# A nanobody on the head-tail adaptor protein: side chains at a mixed charged and greasy site

The target is the head-tail adaptor protein, possibly one domain of it, and the binder is a nanobody. The site is chemically divided. Acidic residues lie at one side, arginines at another, and a small greasy loop runs between them. A binder has to answer both charges while keeping nonpolar surface against the loop. Every structure and verdict below is computed, a prediction model's reading of the interface, and none has been measured at the bench.

Target sequence: MSVGRWLNRTLQVWRPVTVDDGYGGQETTLVRQEDDVRGKVDQPSASDRLLAQQAGAEHTHDVFLLPAADVARGDELRGGGQVLKVTSVVEPSSTRYRKAECKLIEREGA

Starting binder sequence: QVQLVESGGGSVQAGGSLRLSCAASGVTFSRAYMGWFRQAPGKQREFVAAISPSGRSAYYADSVKGRFTITRDNAKNTMYLQMDSLKPEDTAVYYCNAVEDLSPYGFEEYWGQGTQVTVSS

Residues are numbered sequentially along each chain, not by an antibody scheme.

On the target, E34 and D35 form the acidic side, R38 and R96 are the main basic contacts, and L66, P67 and A68 belong to the greasy loop. In the starting binder, CDR2 faces the acids through S52, S54 and R56, and S57 reaches the loop. Y33 in CDR1 and V99 in CDR3 pack on L66. Also in CDR3, D101 pairs with R38, F107 packs around L7 and R38, and E109 pairs with R96. This design is the first incumbent.

## S54G/S57G

With S54G/S57G, the predicted hold of the binder on the target loosens greatly, and the incumbent stays. Both substitutions are in CDR2. S54 packs on target E34 and hydrogen-bonds D35 through both its backbone and its side chain, while the S57 side chain hydrogen-bonds the backbone of A68. The model reaches no trustworthy placement for the glycines. A likely factor is that glycine has no side chain to make such bonds, though the pair cannot be separated.

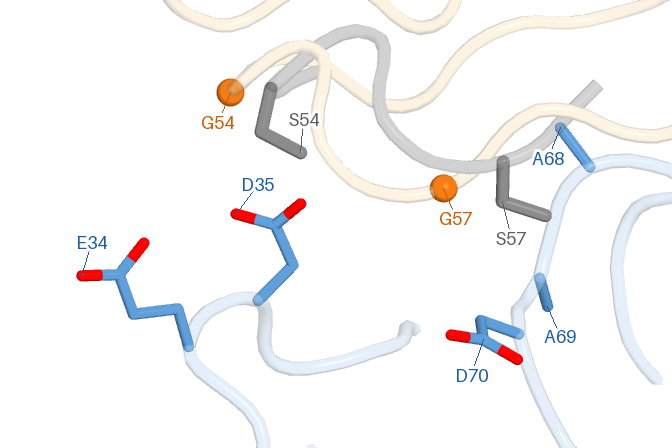
Close-up of S54G and S57G, with the old side chains gray, the new ones orange and target residues E34, D35, A68, A69 and D70 blue. Here and below, any dashes link polar atoms that lie close in one sampled model; the text follows the consensus of the predictions, so the two can differ.

## S54N/E109A

The S54N/E109A mutation is predicted to compromise affinity for the target severely, so neither substitution is kept. In CDR2, S54 has its contacts with target E34 and D35. In CDR3, E109 forms a salt bridge with R96 and hydrogen-bonds the backbone of V3. No reliable new contacts can be read for either residue. Alanine cannot replace the negative charge facing R96, which probably contributes, but the part played by asparagine is unresolved.

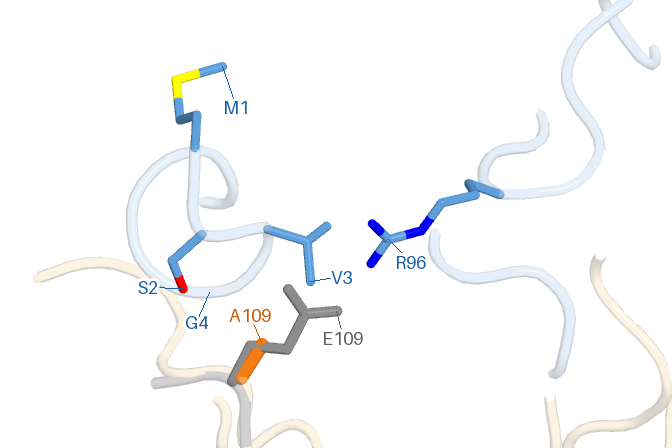
Close-up of E109A, laid onto the earlier design's pose, near target residues V3, G4 and R96.

## I51T/S52T

From what the model says, I51T/S52T likely diminishes binding by a wide margin, and the incumbent is retained. Both residues sit in CDR2. I51 only grazes target A68, whereas S52 hydrogen-bonds D35. Threonine keeps a hydroxyl at position 52, so losing polarity is not the answer there. The new arrangement is not predicted with confidence, and the contacts do not explain the size of the drop.

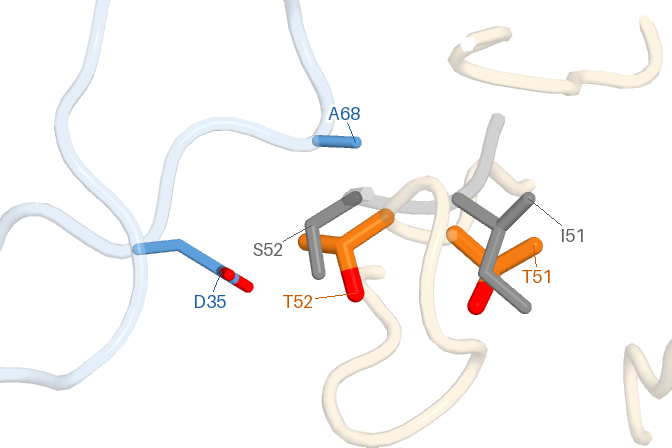
Close-up of I51T and S52T beside target residues D35 and A68.

## S52Y/E108W

With the incumbent as the baseline, S52Y/E108W is predicted to lower affinity for the target sharply, and it is set aside. S52, in CDR2, is a small residue bonded to target D35. E108, in CDR3, has no steady target contact to lose. Neither aromatic replacement settles into a dependable pose. Crowding by the much larger tyrosine is one possible reason, but E108W changes at the same time.

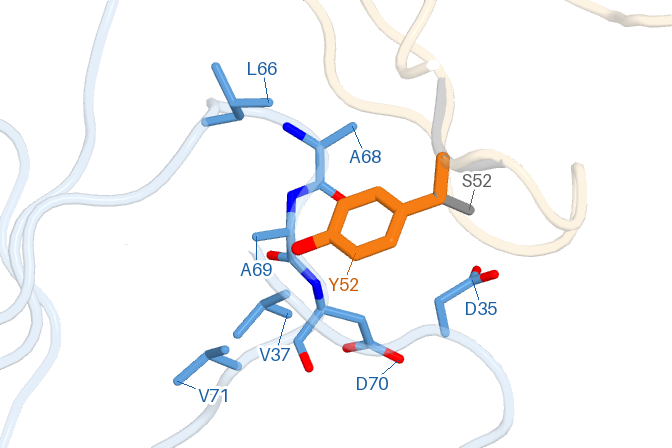
Close-up of S52Y, laid onto the earlier design's pose, near target residues D35, L66, A68 and D70.

## S54R/F107Y

The S54R/F107Y variant's predicted binding to the target far outperforms the incumbent's, and both substitutions are carried forward. In CDR2, R54 still packs on target E34 and now forms salt bridges with E34 and D35. In CDR3, Y107 packs on V3, L7, R38 and L66, and its side chain hydrogen-bonds the backbone of R38; the former phenylalanine packed on L7, N8, R9 and R38.

There are costs. Y33 loses its bond to the backbone of D36, S52 loses its bond to D35, and binder D62 comes near E91, a like charge. Arginine's positive charge suits the acidic pair, which may help, but the gain belongs to the two substitutions together.

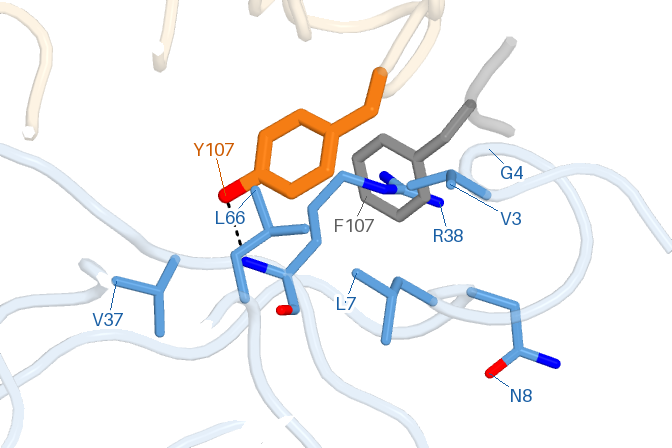
Close-up of F107Y among target residues V3, L7, R38 and L66.

## S30G/Y33E

Introduced into this binder, S30G/Y33E is predicted to be a major setback for binding, and the incumbent remains. Both positions are in CDR1. S30 has no steady target contact before or after. Y33 packs on target L66, A68 and A69; E33 still packs on L66 and A68 and adds a hydrogen bond to the backbone of A68. In CDR3, S103 gains a bond to R38 while Y107 loses its own. The likeliest weakness is a charged group placed against a mostly greasy patch.

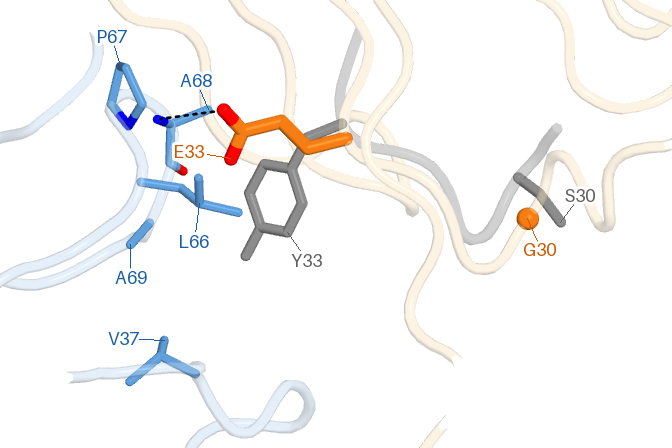
Close-up of S30G and Y33E near target residues L66, P67, A68 and A69.

## V99L/Y107D

With V99L/Y107D, the hold of the binder on the target is expected to loosen markedly, and the incumbent is unchanged. Both residues belong to CDR3. V99 packs on target L66, and Y107 covers V3, L7, R38 and L66 while bonding to the backbone of R38. The modelled replacements have no dependable positions. Aspartate lacks the aromatic surface that tyrosine offers the nonpolar residues here, a plausible cause, though V99L may also matter.

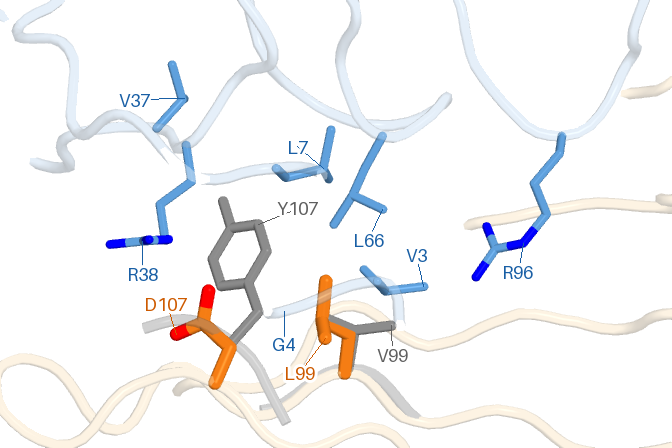
Close-up of V99L and Y107D, laid onto the earlier design's pose, near target residues V3, L7, R38 and L66.

## Y33L/G106K

The Y33L/G106K mutation is predicted to compromise affinity for the target heavily, and neither substitution enters the incumbent. Y33, in CDR1, packs on target L66, A68 and A69. G106, in CDR3, makes only slight contact with R38. The model offers no firm pose for the pair. Leucine remains greasy, so polarity cannot be the fault at position 33; a lysine close to R38 could add repulsion between like charges.

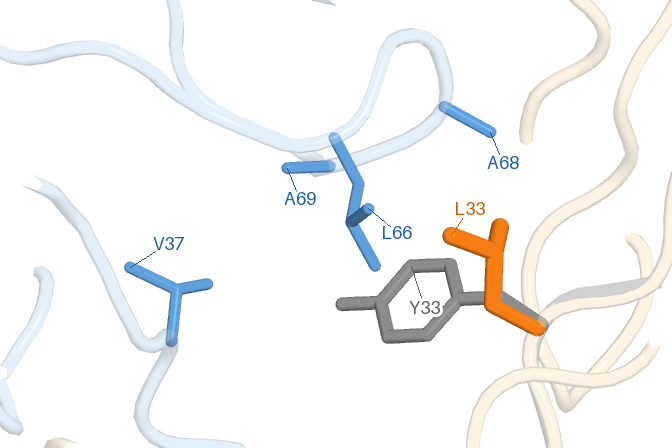
Close-up of Y33L, laid onto the earlier design's pose, near target residues V37, L66, A68 and A69.

## G106S/Y107D

From what the model says, G106S/Y107D likely diminishes binding strongly, so the incumbent stands. These are neighbors in CDR3. S106 grazes target G4 instead of R38. D107 touches S2 only lightly, giving up tyrosine's packing on V3, L7, R38 and L66 and its bond to the backbone of R38. V99 picks up packing on V3. That small gain probably does not repay the lost aromatic contact, although G106S may share the blame.

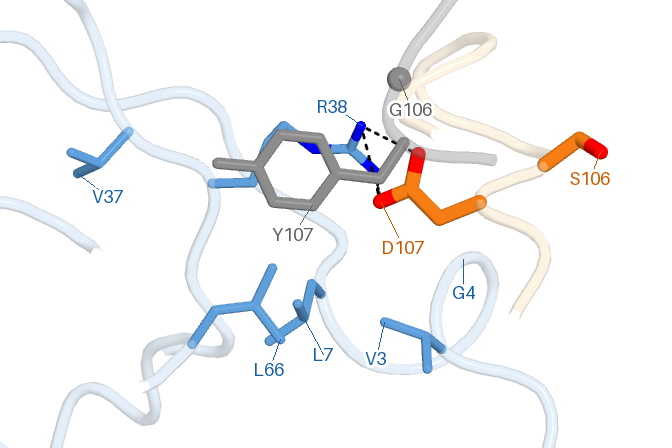
Close-up of G106S and Y107D near target residues V3, G4, L7, R38 and L66.

## Y33N/Y107W

With the incumbent as the baseline, Y33N/Y107W is predicted to lower affinity for the target greatly, and it is not adopted. CDR1 residue Y33 packs on target L66, A68 and A69, while CDR3 residue Y107 packs around V3, L7, R38 and L66. Neither new side chain is placed with confidence. Tryptophan is aromatic too, but larger and without tyrosine's hydroxyl, so an aromatic ring alone may not satisfy position 107. Y33N clouds that reading.

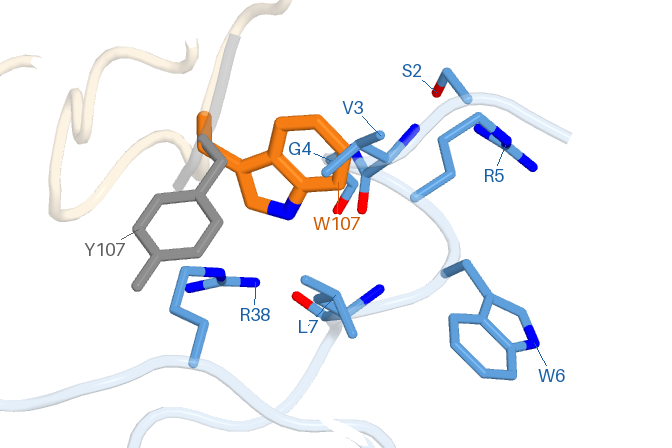
Close-up of Y107W, laid onto the earlier design's pose, near target residues V3, R5, L7 and R38.

## Y59R/Y107G

The Y59R/Y107G variant's predicted binding to the target falls far short of the incumbent's, which is kept. In CDR2, Y59 packs on target P67 and R98 and hydrogen-bonds E91. R59 keeps the packing but loses the bond and puts a like charge beside R98. In CDR3, G107 makes backbone hydrogen bonds to S2 and R5 in place of the tyrosine's contacts. The whole pose shifts. Repulsion at R98 may contribute, but the shift and the paired substitution prevent a clean assignment.

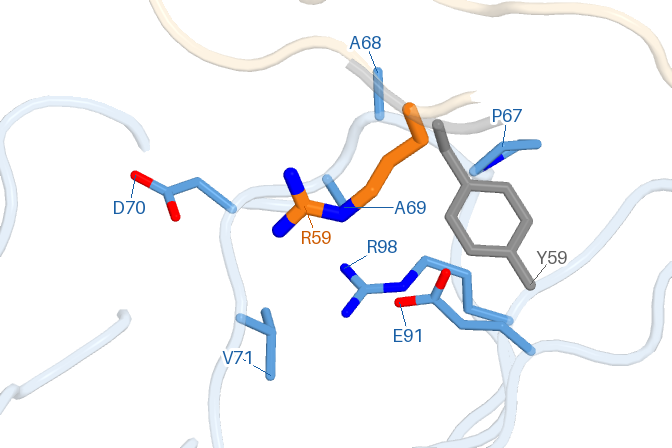
Close-up of Y59R near target residues P67, E91 and R98.

## S57G/G106S

Introduced into this binder, S57G/G106S is predicted to be a severe setback for binding, and neither change is retained. In CDR2, the S57 side chain hydrogen-bonds the backbone of target A68. In CDR3, G106 lies lightly against R38. The altered pair gives no pose firm enough to interpret. Glycine cannot reproduce the serine side chain's bond, which is a reasonable partial explanation, with G106S still untested by itself.

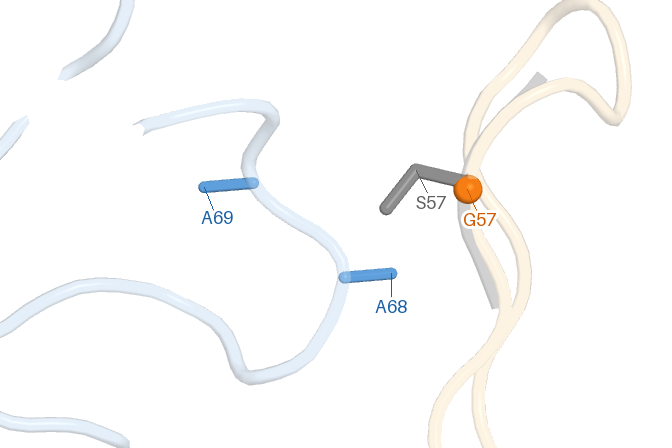
Close-up of S57G, laid onto the earlier design's pose, beside target residues A68 and A69.

## Y33N/R56E

With Y33N/R56E, the hold of the binder on the target is predicted to loosen substantially, and the incumbent continues. Y33, in CDR1, packs on target L66, A68 and A69. R56, in CDR2, forms a salt bridge with E34. Neither replacement has a credible modelled position. Glutamate reverses the charge facing E34, so attraction would probably become repulsion, but Y33N changes alongside it.

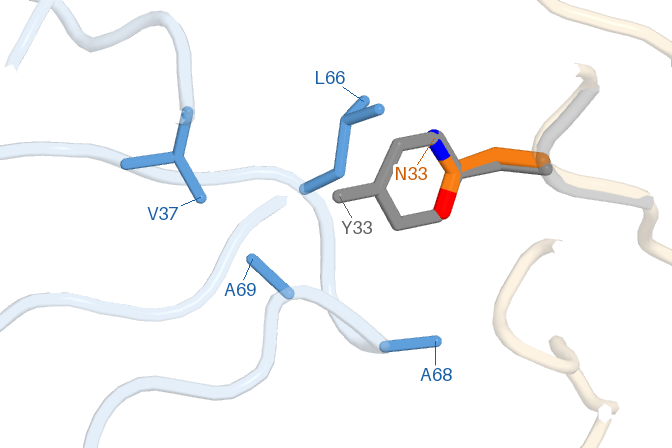
Close-up of Y33N, laid onto the earlier design's pose, near target residues L66, A68 and A69.

## R54H/E109H

The R54H/E109H mutation is predicted to compromise affinity for the target profoundly, and both original residues stay. In CDR2, R54 pairs with target E34 and D35. In CDR3, E109 pairs with R96 and packs on V3. The histidines lack dependable poses. Histidine does not supply glutamate's negative charge for R96, which may explain part of the loss; the separate effect at position 54 is unknown.

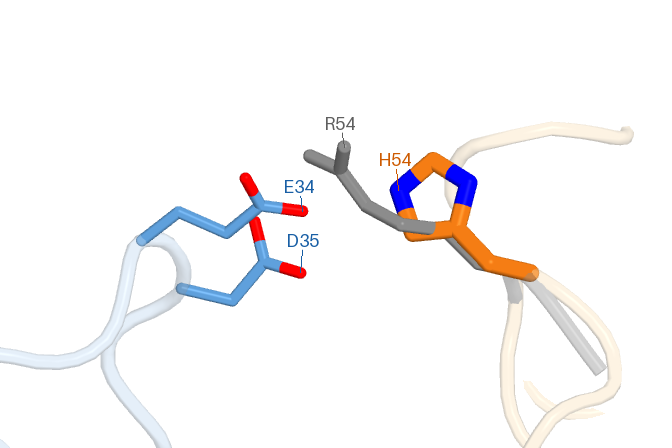
Close-up of R54H, laid onto the earlier design's pose, facing target residues E34 and D35.

## Y33R/R56H

From what the model says, Y33R/R56H likely diminishes binding by a large amount, leaving the incumbent in place. CDR1 residue Y33 packs on target L66, A68 and A69, and CDR2 residue R56 forms a salt bridge with E34. The prediction is too uncertain to assign contacts to either replacement. A charged arginine is probably a poor match for the greasy patch beneath Y33, though the change at R56 could also cost binding.

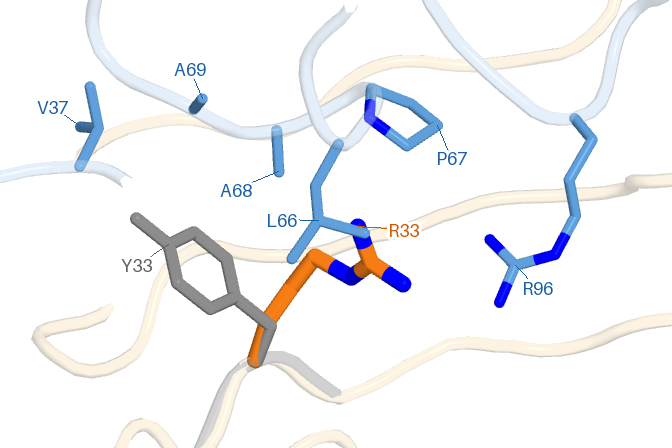
Close-up of Y33R, laid onto the earlier design's pose, near target residues L66, P67, A68 and A69.

## A50L/S57R

With the incumbent as the baseline, A50L/S57R is predicted to lower affinity for the target drastically, and it is discarded. Both residues are in CDR2. A50 only brushes target P67 and A68, while the S57 side chain bonds to the backbone of A68. Their replacements have no settled arrangement. Both new side chains are much larger, so crowding is a plausible inference, but not one the contacts confirm.

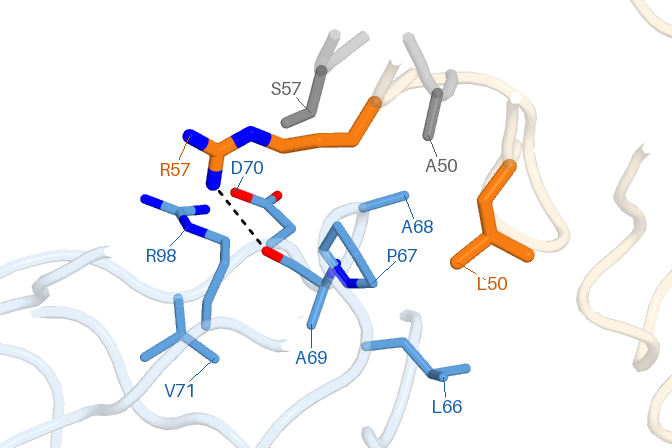
Close-up of A50L and S57R near target residues P67, A68, A69 and D70.

## Y59T/S103D

The Y59T/S103D variant's predicted binding to the target plainly outperforms the incumbent's, and both substitutions are carried forward. In CDR2, T59 gives up tyrosine's packing on target R98 and its bond to E91, but still packs on P67 and hydrogen-bonds that residue's backbone. In CDR3, S103 had no steady contact; D103 forms a salt bridge with R38.

D101 also pairs with R38 in the new model, A50 packs on P67, and the approach of D62 to E91 disappears. The added negative charge near R38 probably helps, but Y59T is not isolated from it.

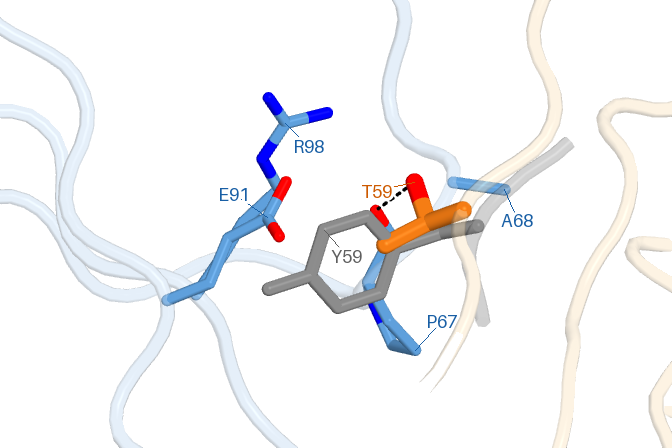
Close-up of Y59T near target residues P67, A68, E91 and R98.

## R54K/G106V

Introduced into this binder, R54K/G106V is predicted to be a large setback for binding, and the incumbent holds its place. In CDR2, K54 keeps salt bridges with target E34 and D35, and R56 pairs with both acids too. In CDR3, V106 merely grazes G4 and R38, while D103 loses its salt bridge with R38 and Y107 its bond to that residue's backbone. The acidic side is still answered, so the decline may lie in the CDR3 losses; which substitution causes them is unclear.

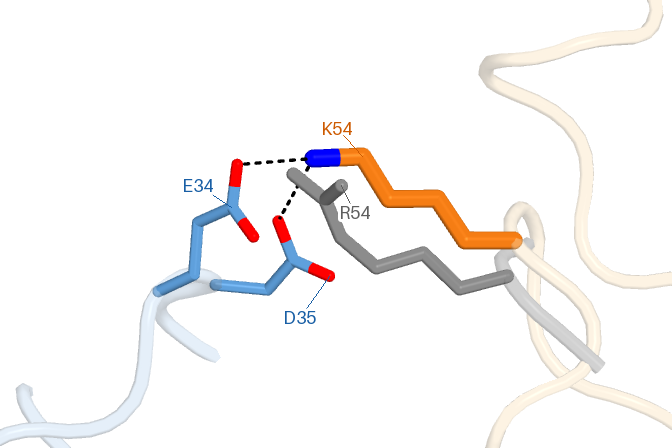
Close-up of R54K facing target residues E34 and D35.

## R54G/D101R

With R54G/D101R, the predicted hold of the binder on the target loosens very considerably, and the incumbent is preserved. In CDR2, R54 packs on target E34 and pairs with E34 and D35. In CDR3, D101 pairs with R38. No sound placement emerges for the new residues. Arginine at 101 would set positive charge against positive charge, a likely liability, while R54G removes the other salt bridges at the same time.

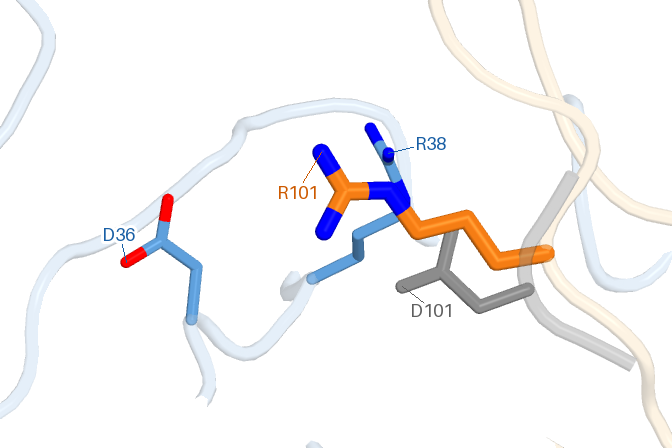
Close-up of D101R, laid onto the earlier design's pose, near target residues D36 and R38.

## The best design overall

The best-ranked design carries S54R, Y59T, S103D and F107Y. It is predicted to bind far better than the starting design, with moderate confidence in its interface.

Final binder sequence: QVQLVESGGGSVQAGGSLRLSCAASGVTFSRAYMGWFRQAPGKQREFVAAISPRGRSATYADSVKGRFTITRDNAKNTMYLQMDSLKPEDTAVYYCNAVEDLDPYGYEEYWGQGTQVTVSS

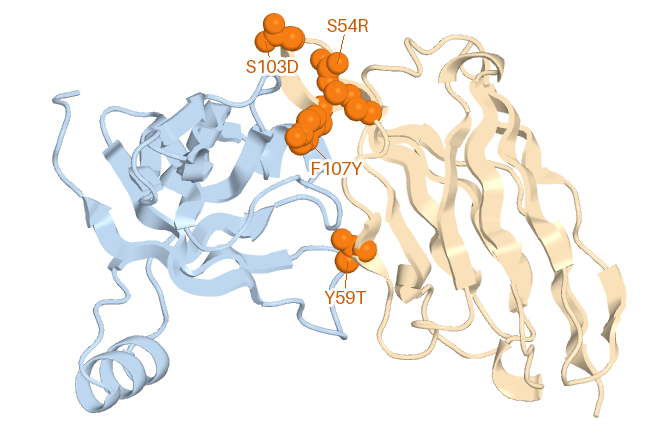
The whole final complex, with the target pale blue, the binder pale orange and the side chains of S54R, Y59T, S103D and F107Y as orange spheres.

## What this target wants from a binder

The predictions favor matching each charged side of the target with its opposite. Toward E34 and D35, they favor arginine at binder positions 54 and 56. Lysine at 54 keeps the salt bridges, but its only candidate also carries G106V and ranks far lower. Toward R38 and R96, they favor acids at 101, 103 and 109; alanine or histidine at 109 and arginine at 101 all appear in losing pairs.

Between the charges, the target seems to want fitted contact more than sheer greasiness. Tyrosine at 33 is the best choice seen over L66, A68 and A69, with glutamate, leucine, asparagine and arginine all in weaker candidates. Tyrosine at 107 suits V3, L7, L66 and the backbone of R38 better than the aspartate, glycine or tryptophan pairs. Serine at 57 is worth keeping for A68, and threonine at 59 for P67, where arginine risks R98.

The predictions also advise caution with bulk at 50 and 52 and with any change at G106, where lysine, serine and valine all accompany large losses. Every candidate changes two residues, so these are preferences to test singly, not settled rules.